Designing a minibinder against a Phytophthora kernoviae protein

The target is the ribosome recycling factor domain-containing protein from Phytophthora kernoviae.

Target sequence: MRPGKADAGIFDELHVQAYGQHVPLAQVAQVAVVGTHALSVTVYDPSLIQDLRKAIEAMNPVYSIREDVGSLEISFPKMSQETRAELLKATKKQAEQARQHVRRVRQDAMNHAKKLKDVVSEDGAEEQKELIQKVTDDAIAEIGKLLAAKEKDLTSV

Starting binder sequence: MSDDDDDDDEFEELEEIAESADSEEEMEAFIRLIGRRFAKLMEAEAKVVKKAKKGGGDKKKAVKELQKIQEQFIKLLQILLKLLKKILEN

The predicted pose of the binder on its target:
């Protein structure tokens, strides 16, 4: 389950104080997904709004709740700013480690390809060099694309 | 003596491990394993070159062995990339 994603099932076990009883939310309200990070909860009886709000706040106090007539719009935090910074830092570290592995392997292979020329044909050595270059360039570029995509995901709303 | 078929099976196993690694610890351990395999390939390549330079060696056999080592090198890079894609997606 991805954190911060709106899912109507999130409230399946939530109970609300209604009419002197604790009842499942589904008996007194309707839940609809209204956005990637937002739910709308519409109560059948508007007098229950405050009890509903209280139950949702007790379930998870980080939810942002906007009250409307007969409904609550619940917005989920996509991820805290601090948590996003930590994940981005870890992601950058992992990407740099990967690039270092690829660059080290590339350097070793290129040095060896230079010596290979003395043992095999010039055409054969050049073919090996070109293949190494292409594969390592593609790998480094792919790592960069993956990091950029992850940065966008972690810094976007 | 011939390791051709054994090497292909090993790379298929490595690829499956890369696809199935779930924990950050497993992924880091696998990256280190891949790094050691790169080092082994470079050692094997150096031995082939040294043997061929001694003279009297079959140059055609050395070229075939070098080409196979290069193919293994490329497969190992592709496995590393697959694992890194999995890490960065999480």
């Amino acid at each position: 389950m991805r954190p911060g994603k709106a899912d109507a099932g999130i409230f399946d076990e939530l109970h609300v104080q209604a009419y002197g009883q604790h009842v499942p939310l589904a008996q007194v309200a309707q839940v609809a997904v209204v956005g990637t990070h937002a739910l709308s909860v519409t109560v059948y009886d508007p007098s229950l709004i405050q009890d509903l709000r209280k139950a949702i706040e007790a379930m998870n106090p980080v939810y942002s709740i906007r009250e409307d007539v007969g409904s609550l719009e619940i917005s989920f935090p996509k991820m805290s700013q601090e948590t996003r910074a930590e994940l981005l830092k870890a992601t950058k570290k992992q990407a740099e480690q990967a690039r270092q592995h690829v660059r080290r392997v590339r350097q070793d292979a290129m040095n060896h390809a230079k010596k290979l020329k003395d043992v095999v044909s010039e055409d054969g050595a050049e073919e090996q060099k070109e293949l190494i270059q292409k594969v390592t360039d593609d790998a480094i570029a792919e790592i960069g694309k993956l990091l950029a995509a992850k940065e966008k995901d972690l810094t976007s709303v | 003596m011939s390791d051709d078929d054994d090497d292909d099976d090993e790379f298929e196993e490595l690829e499956e491990i890369a696809e199935s690694a779930d924990s950050e610890e497993e992924m880091e351990a696998f990256i280190r394993l891949i790094g050691r395999r790169f080092a082994k390939l470079m050692e094997a390549e150096a031995k082939v070159v040294k043997k061929a330079k001694k003279g009297g060696g079959d140059k055609k056999k050395a070229v075939k062995e070098l080409q196979k080592i290069q193919e293994q090198f490329i497969k190992l890079l592709q496995i590393l990339l697959k694992l890194l894609k999995k890490i960065l997606e999480n």

All structures and binding outcomes described here come from computation, and none has been measured.

Step 1. K53E in the binder's second helix and L77R in its third are together predicted to impair binding. One reverses a charge and the other makes a hydrophobic side chain charged. Neither the starting design nor the variant settles reliably on the target, so contacts cannot explain the result. The starting design remains the parent sequence, the best so far and the basis for the next mutations.

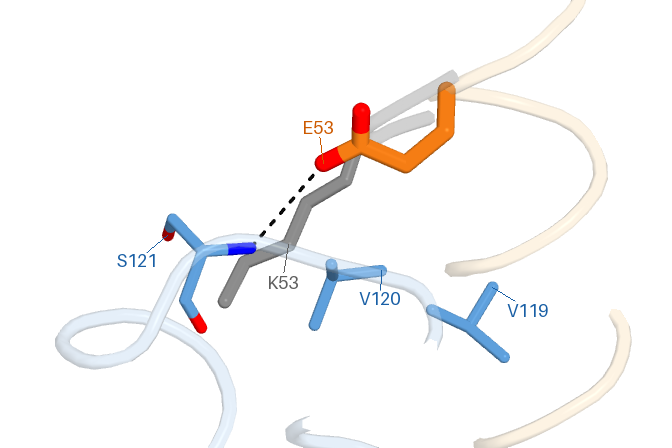
K53E near target Val119, Val120 and Ser121, with the old binder laid onto the new pose; in the close-ups the old side chain is gray, the new one orange and target residues blue. Only one of the repeated predictions is pictured each time, with dashes for its possible hydrogen bonds; the description keeps to bonds found in a majority of the models.

Step 2. V49M with A52E, both in helix 2, is predicted to impair binding. Both side chains grow, and position 52 gains a negative charge. With the binder's placement still uncertain, neither can be singled out, and both are dropped.

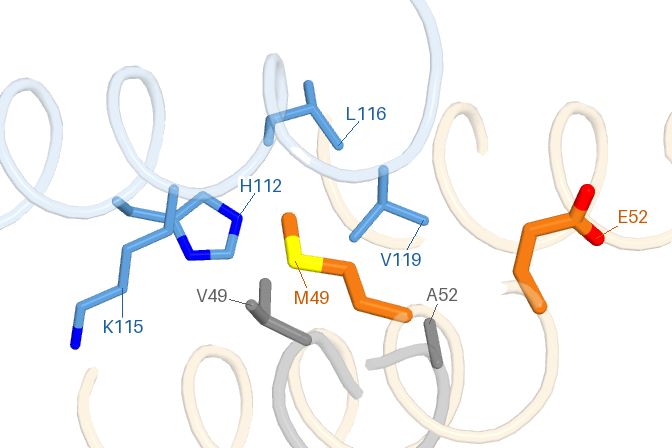
V49M and A52E with target His112, Lys115, Leu116 and Val119.

Step 3. M42Y and E45S, also in helix 2, leave predicted binding about the same. Adding an aromatic ring and removing a charge yields no dependable pose, and the parent sequence stays.

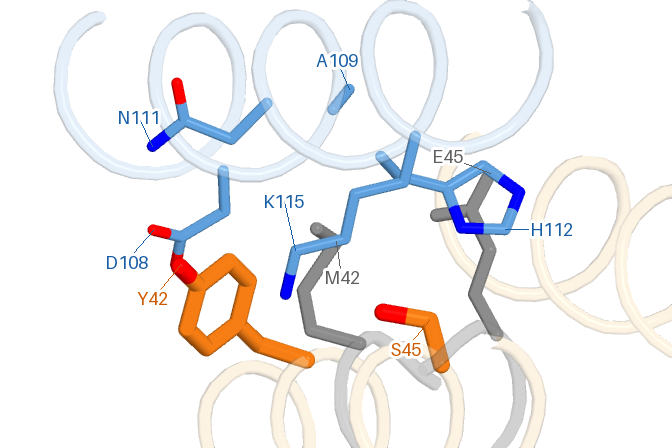
M42Y and E45S with target Asp108, Ala109, Asn111, His112 and Lys115.

Step 4. K59M, in helix 3, is predicted to impair binding. Methionine keeps a long, flexible chain but lacks the positive charge. There are no trustworthy contacts to interpret, and Lys59 is retained.

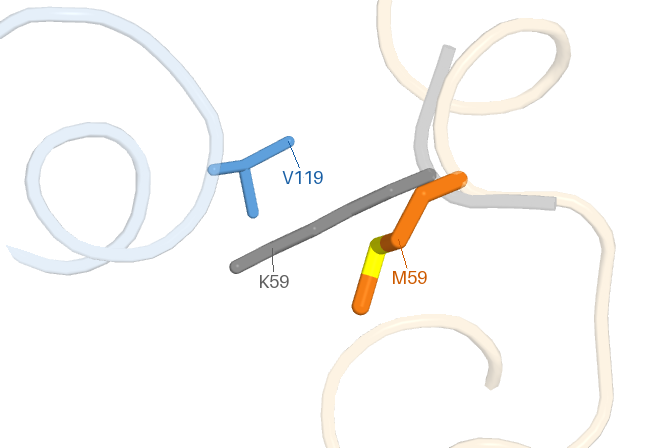
K59M beside target Val119, with the old binder laid onto the new pose.

Step 5. With K59R, predicted binding is essentially unchanged. Set against step 4, this hints that a positive charge suits the position, though the pose is still too uncertain to show why. The mutation is not kept.

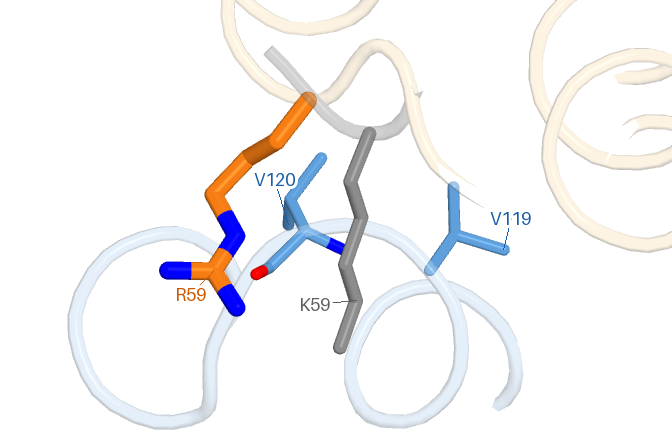
K59R with target Val119 and Val120.

Step 6. A46N in helix 2 and L88M near the end of helix 3 are predicted to improve binding. The binder now takes up a well-defined position. Its Asn46 hydrogen-bonds to target Lys115, while its Met88 lies against target Thr91, Ala95, Leu146 and Leu147 and makes a backbone hydrogen bond to Lys150. Flexible methionine plausibly fits this largely nonpolar patch well, but either mutation could be responsible. Both enter the parent sequence.

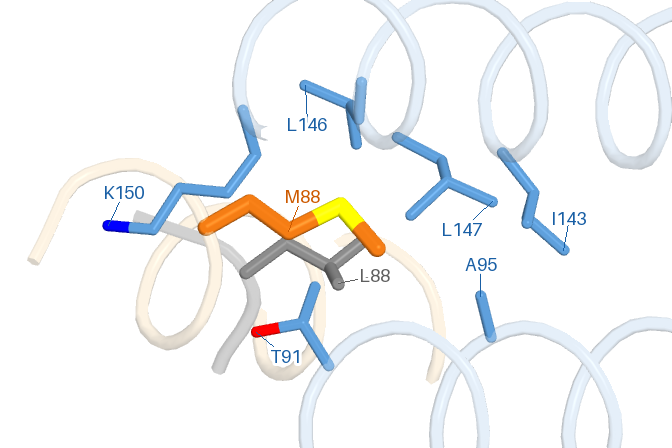
L88M with target Thr91, Ala95, Ile143, Leu146, Leu147 and Lys150.

Step 7. The combination of R32S in helix 2 with Q70M and M88R in helix 3 is predicted to improve binding. Binder Ser32 grazes target Gln97, as the arginine did, and also His101. Binder Gln70 had hydrogen-bonded to the backbone of target Gln128 and rested on Gln128 and Ile132; Met70 instead meets Leu131 and Ile132, a good chemical match for a nonpolar chain. Binder Arg88 keeps target Leu146 and the backbone bond to Lys150, but gives up Thr91, Ala95 and Leu147 for Ala149.

Elsewhere, binder Ile31 reaches target Ala98, binder Met42 reaches Ala109, and binder Ile87 forms a backbone bond to Lys150, while binder Ile74 leaves Leu131. The gain cannot be assigned to any one mutation, and all three are carried forward.

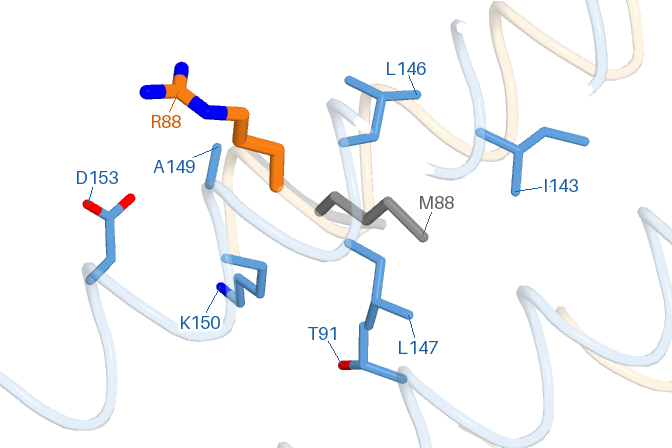
M88R with target Thr91, Ile143, Leu146, Leu147, Ala149, Lys150 and Asp153.

Step 8. D9L in helix 1 and E89L in helix 3 are predicted to impair binding severely. In the parent sequence, Asp9 has no lasting contact with the target and Glu89 only brushes target Arg2 and Lys150. The variant has no reliable pose. Losing a negative charge near those basic residues may matter, but such light contacts do not explain so large an effect. Both mutations are discarded.

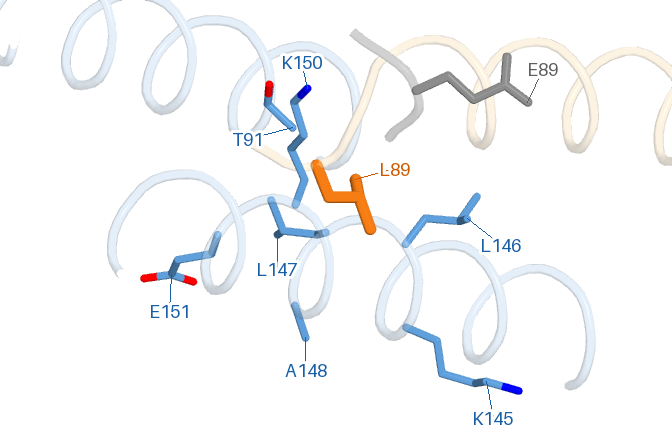
E89L, with the variant laid onto the earlier design's pose, beside target Thr91, Lys145, Leu146, Leu147, Ala148, Lys150 and Glu151.

Step 9. On its own, E45R in helix 2 is predicted to improve binding. Binder Glu45 had hydrogen-bonded to target His112 and Gln128 and leaned on His112. Arg45 keeps only the bond to Gln128, and binder Met70 now touches that glutamine too. Arginine's longer reach may let this region settle better, although the contacts alone do not clearly account for the gain. Arg45 joins the parent sequence.

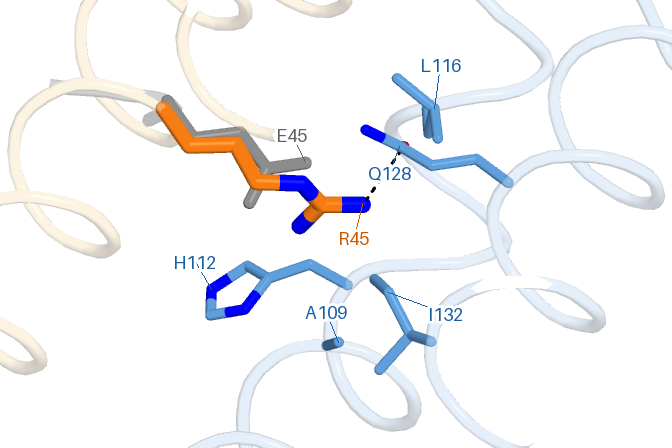
E45R with target Ala109, His112, Leu116, Gln128 and Ile132.

Step 10. R88E and N90Y, at the binder's C-terminal end, are predicted to impair binding sharply. Binder Arg88 had rested on target Leu146 and Ala149, and the terminal Asn90 had made a backbone hydrogen bond to Lys150. The variant no longer docks convincingly. Glutamate may offer the nonpolar surface too little, or tyrosine may crowd the chain end; the two cannot be separated, and neither is kept.

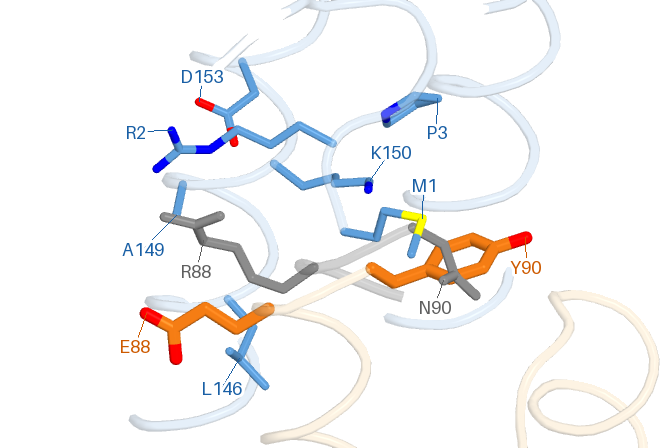
R88E and N90Y with target Met1, Arg2, Pro3, Leu146, Ala149, Lys150 and Asp153.

Step 11. M42Y, this time alone, is predicted to impair binding greatly. Binder Met42 sits against target Val105 and Asp108, and with tyrosine the defined pose disappears. A rigid ring probably cannot fit where methionine can bend. The neutral result in step 3 is compatible with this, since that variant also carried E45S and its parent sequence had no settled interface to lose. Met42 stays.

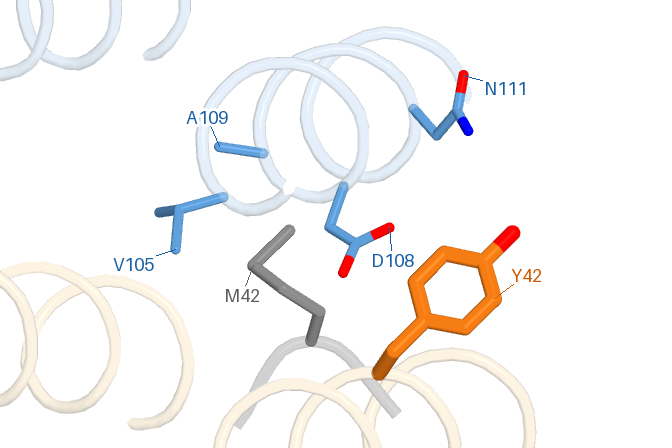
M42Y with target Val105, Asp108, Ala109 and Asn111.

Step 12. Pairing K53H in helix 2 with R88M is predicted to improve binding. Binder Lys53 had formed a salt bridge with target Asp118; His53 still lies against that aspartate and hydrogen-bonds to it. Binder Met88 leaves target Ala149, recovers Thr91, Ala95 and Leu147, and also touches Leu146 and Lys150. Binder Val49 gains target Leu116 and binder Leu81 gains Ile143, while binder Met70 loses Gln128 and binder Ile87 loses both Thr91 and its bond to Lys150.

Fuller nonpolar packing is a plausible cause, and it suggests that step 7 may have improved despite Arg88, though no variant isolates that position. Both mutations are adopted.

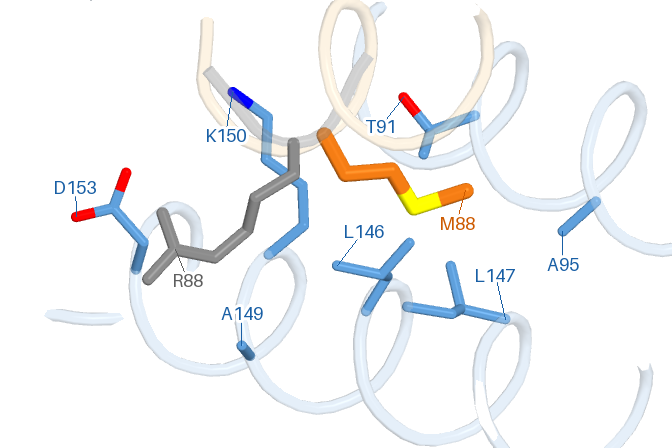
R88M with target Thr91, Ala95, Leu146, Leu147, Ala149, Lys150 and Asp153.

Step 13. The helix 2 mutation I31T is predicted to impair binding by a wide margin. Binder Ile31 nestles against target Gln94, Gln97 and Ala98, whereas Thr31 only skims Gln97 and His101. Binder Met88 also slips off target Ala95. The smaller, more polar threonine seems unable to cover the alanine and the carbon portions of the glutamines, which may loosen this end of the interface. The parent sequence keeps Ile31.

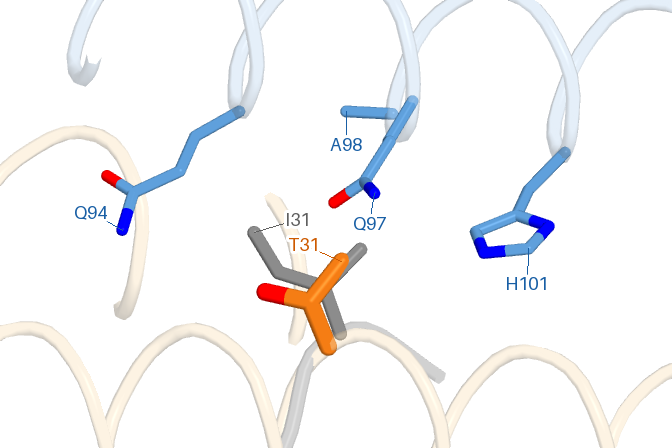
I31T with target Gln94, Gln97, Ala98 and His101.

Step 14. K59F is predicted to impair binding heavily. Binder Lys59 hydrogen-bonds to the backbone of target Asp118 and lies along Val119; with phenylalanine, the binder's placement becomes uncertain. A side chain that both packs and donates a hydrogen bond appears to be needed, which also fits the earlier loss with methionine and the tolerance of arginine. The mutation is rejected.

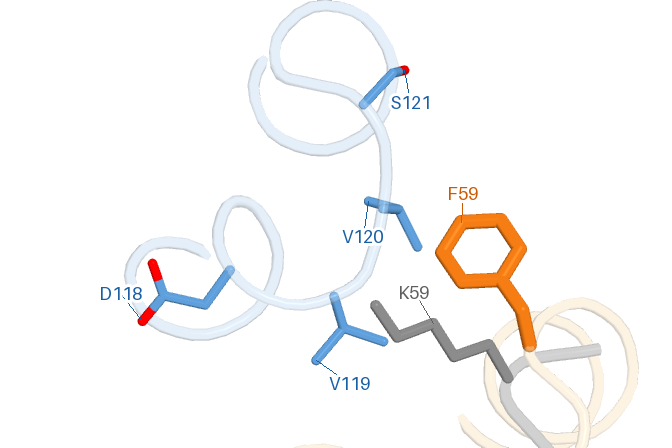
K59F with target Asp118, Val119, Val120 and Ser121.

Step 15. Together, Q67R and L83A in helix 3 are predicted to improve binding. Binder Gln67 had no persistent target contact, and Arg67 only just reaches target Gln128. Position 83 makes no steady contact as either leucine or alanine. Binder Met27 gains target Gln94, while binder Val49, Leu84 and Met88 lose target Leu116, Ala98 and Leu147, respectively. These shifts offer no clear explanation for the gain. Both mutations are kept.

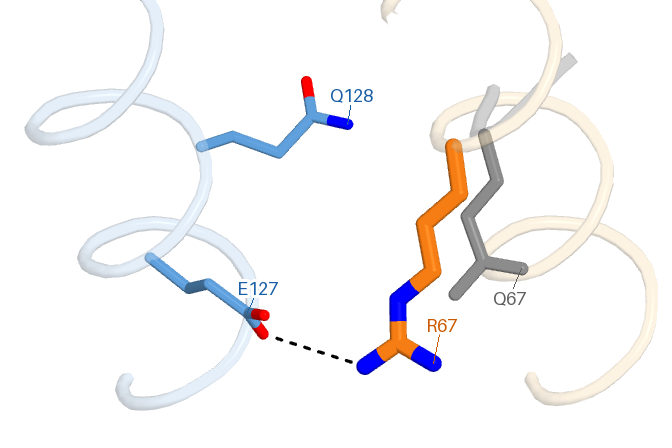
Q67R with target Glu127 and Gln128.

The design from step 15 is the best overall and is predicted to bind far better than the start, with a confidently modelled interface. It carries R32S, E45R, A46N, K53H, Q67R, Q70M, L83A and L88M.

Final binder sequence: MSDDDDDDDEFEELEEIAESADSEEEMEAFISLIGRRFAKLMEARNKVVKKAHKGGGDKKKAVKELRKIMEQFIKLLQILLKALKKIMEN

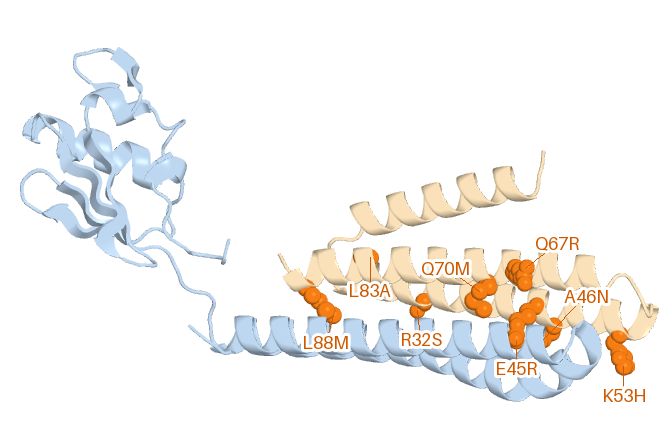
The final complex, with the target pale blue, the binder pale orange and side chains that differ from the start as orange spheres.

The predictions favor a binder that lays a long, mostly nonpolar face along the target's helices, here using helices 2 and 3. On helix 2, they favor a substantial hydrophobic side chain such as Ile31 against target Gln94, Gln97 and Ala98, and flexible Met42 against target Val105 and Asp108. Binder Phe38 covers target His101 and Val105, and binder Glu28 forms a salt bridge with target Lys93. Binder Val49, Ala52 and Lys59 gather around target Val119, where position 59 appears to need a long, positively charged hydrogen-bond donor.

On helix 3, binder Met70 meets target Leu131 and Ile132, and binder Met88 fills the patch at Thr91, Ala95 and Leu146, although both were introduced alongside other mutations. Between them, binder Phe73, Ile74, Leu77, Leu81 and Leu84 cover a strip including target Val135, Thr136, Ala139 and Ile143, an arrangement seen in the model but not tested residue by residue. Arginine is favored over glutamate at binder position 45.

The predictions argue against threonine at binder position 31, tyrosine at 42, and methionine or phenylalanine at 59. More tentatively, since they appear only in paired mutations, they discourage new charges at the packing positions 52 and 77, glutamate at 53 or 88, and leucine in place of Glu89.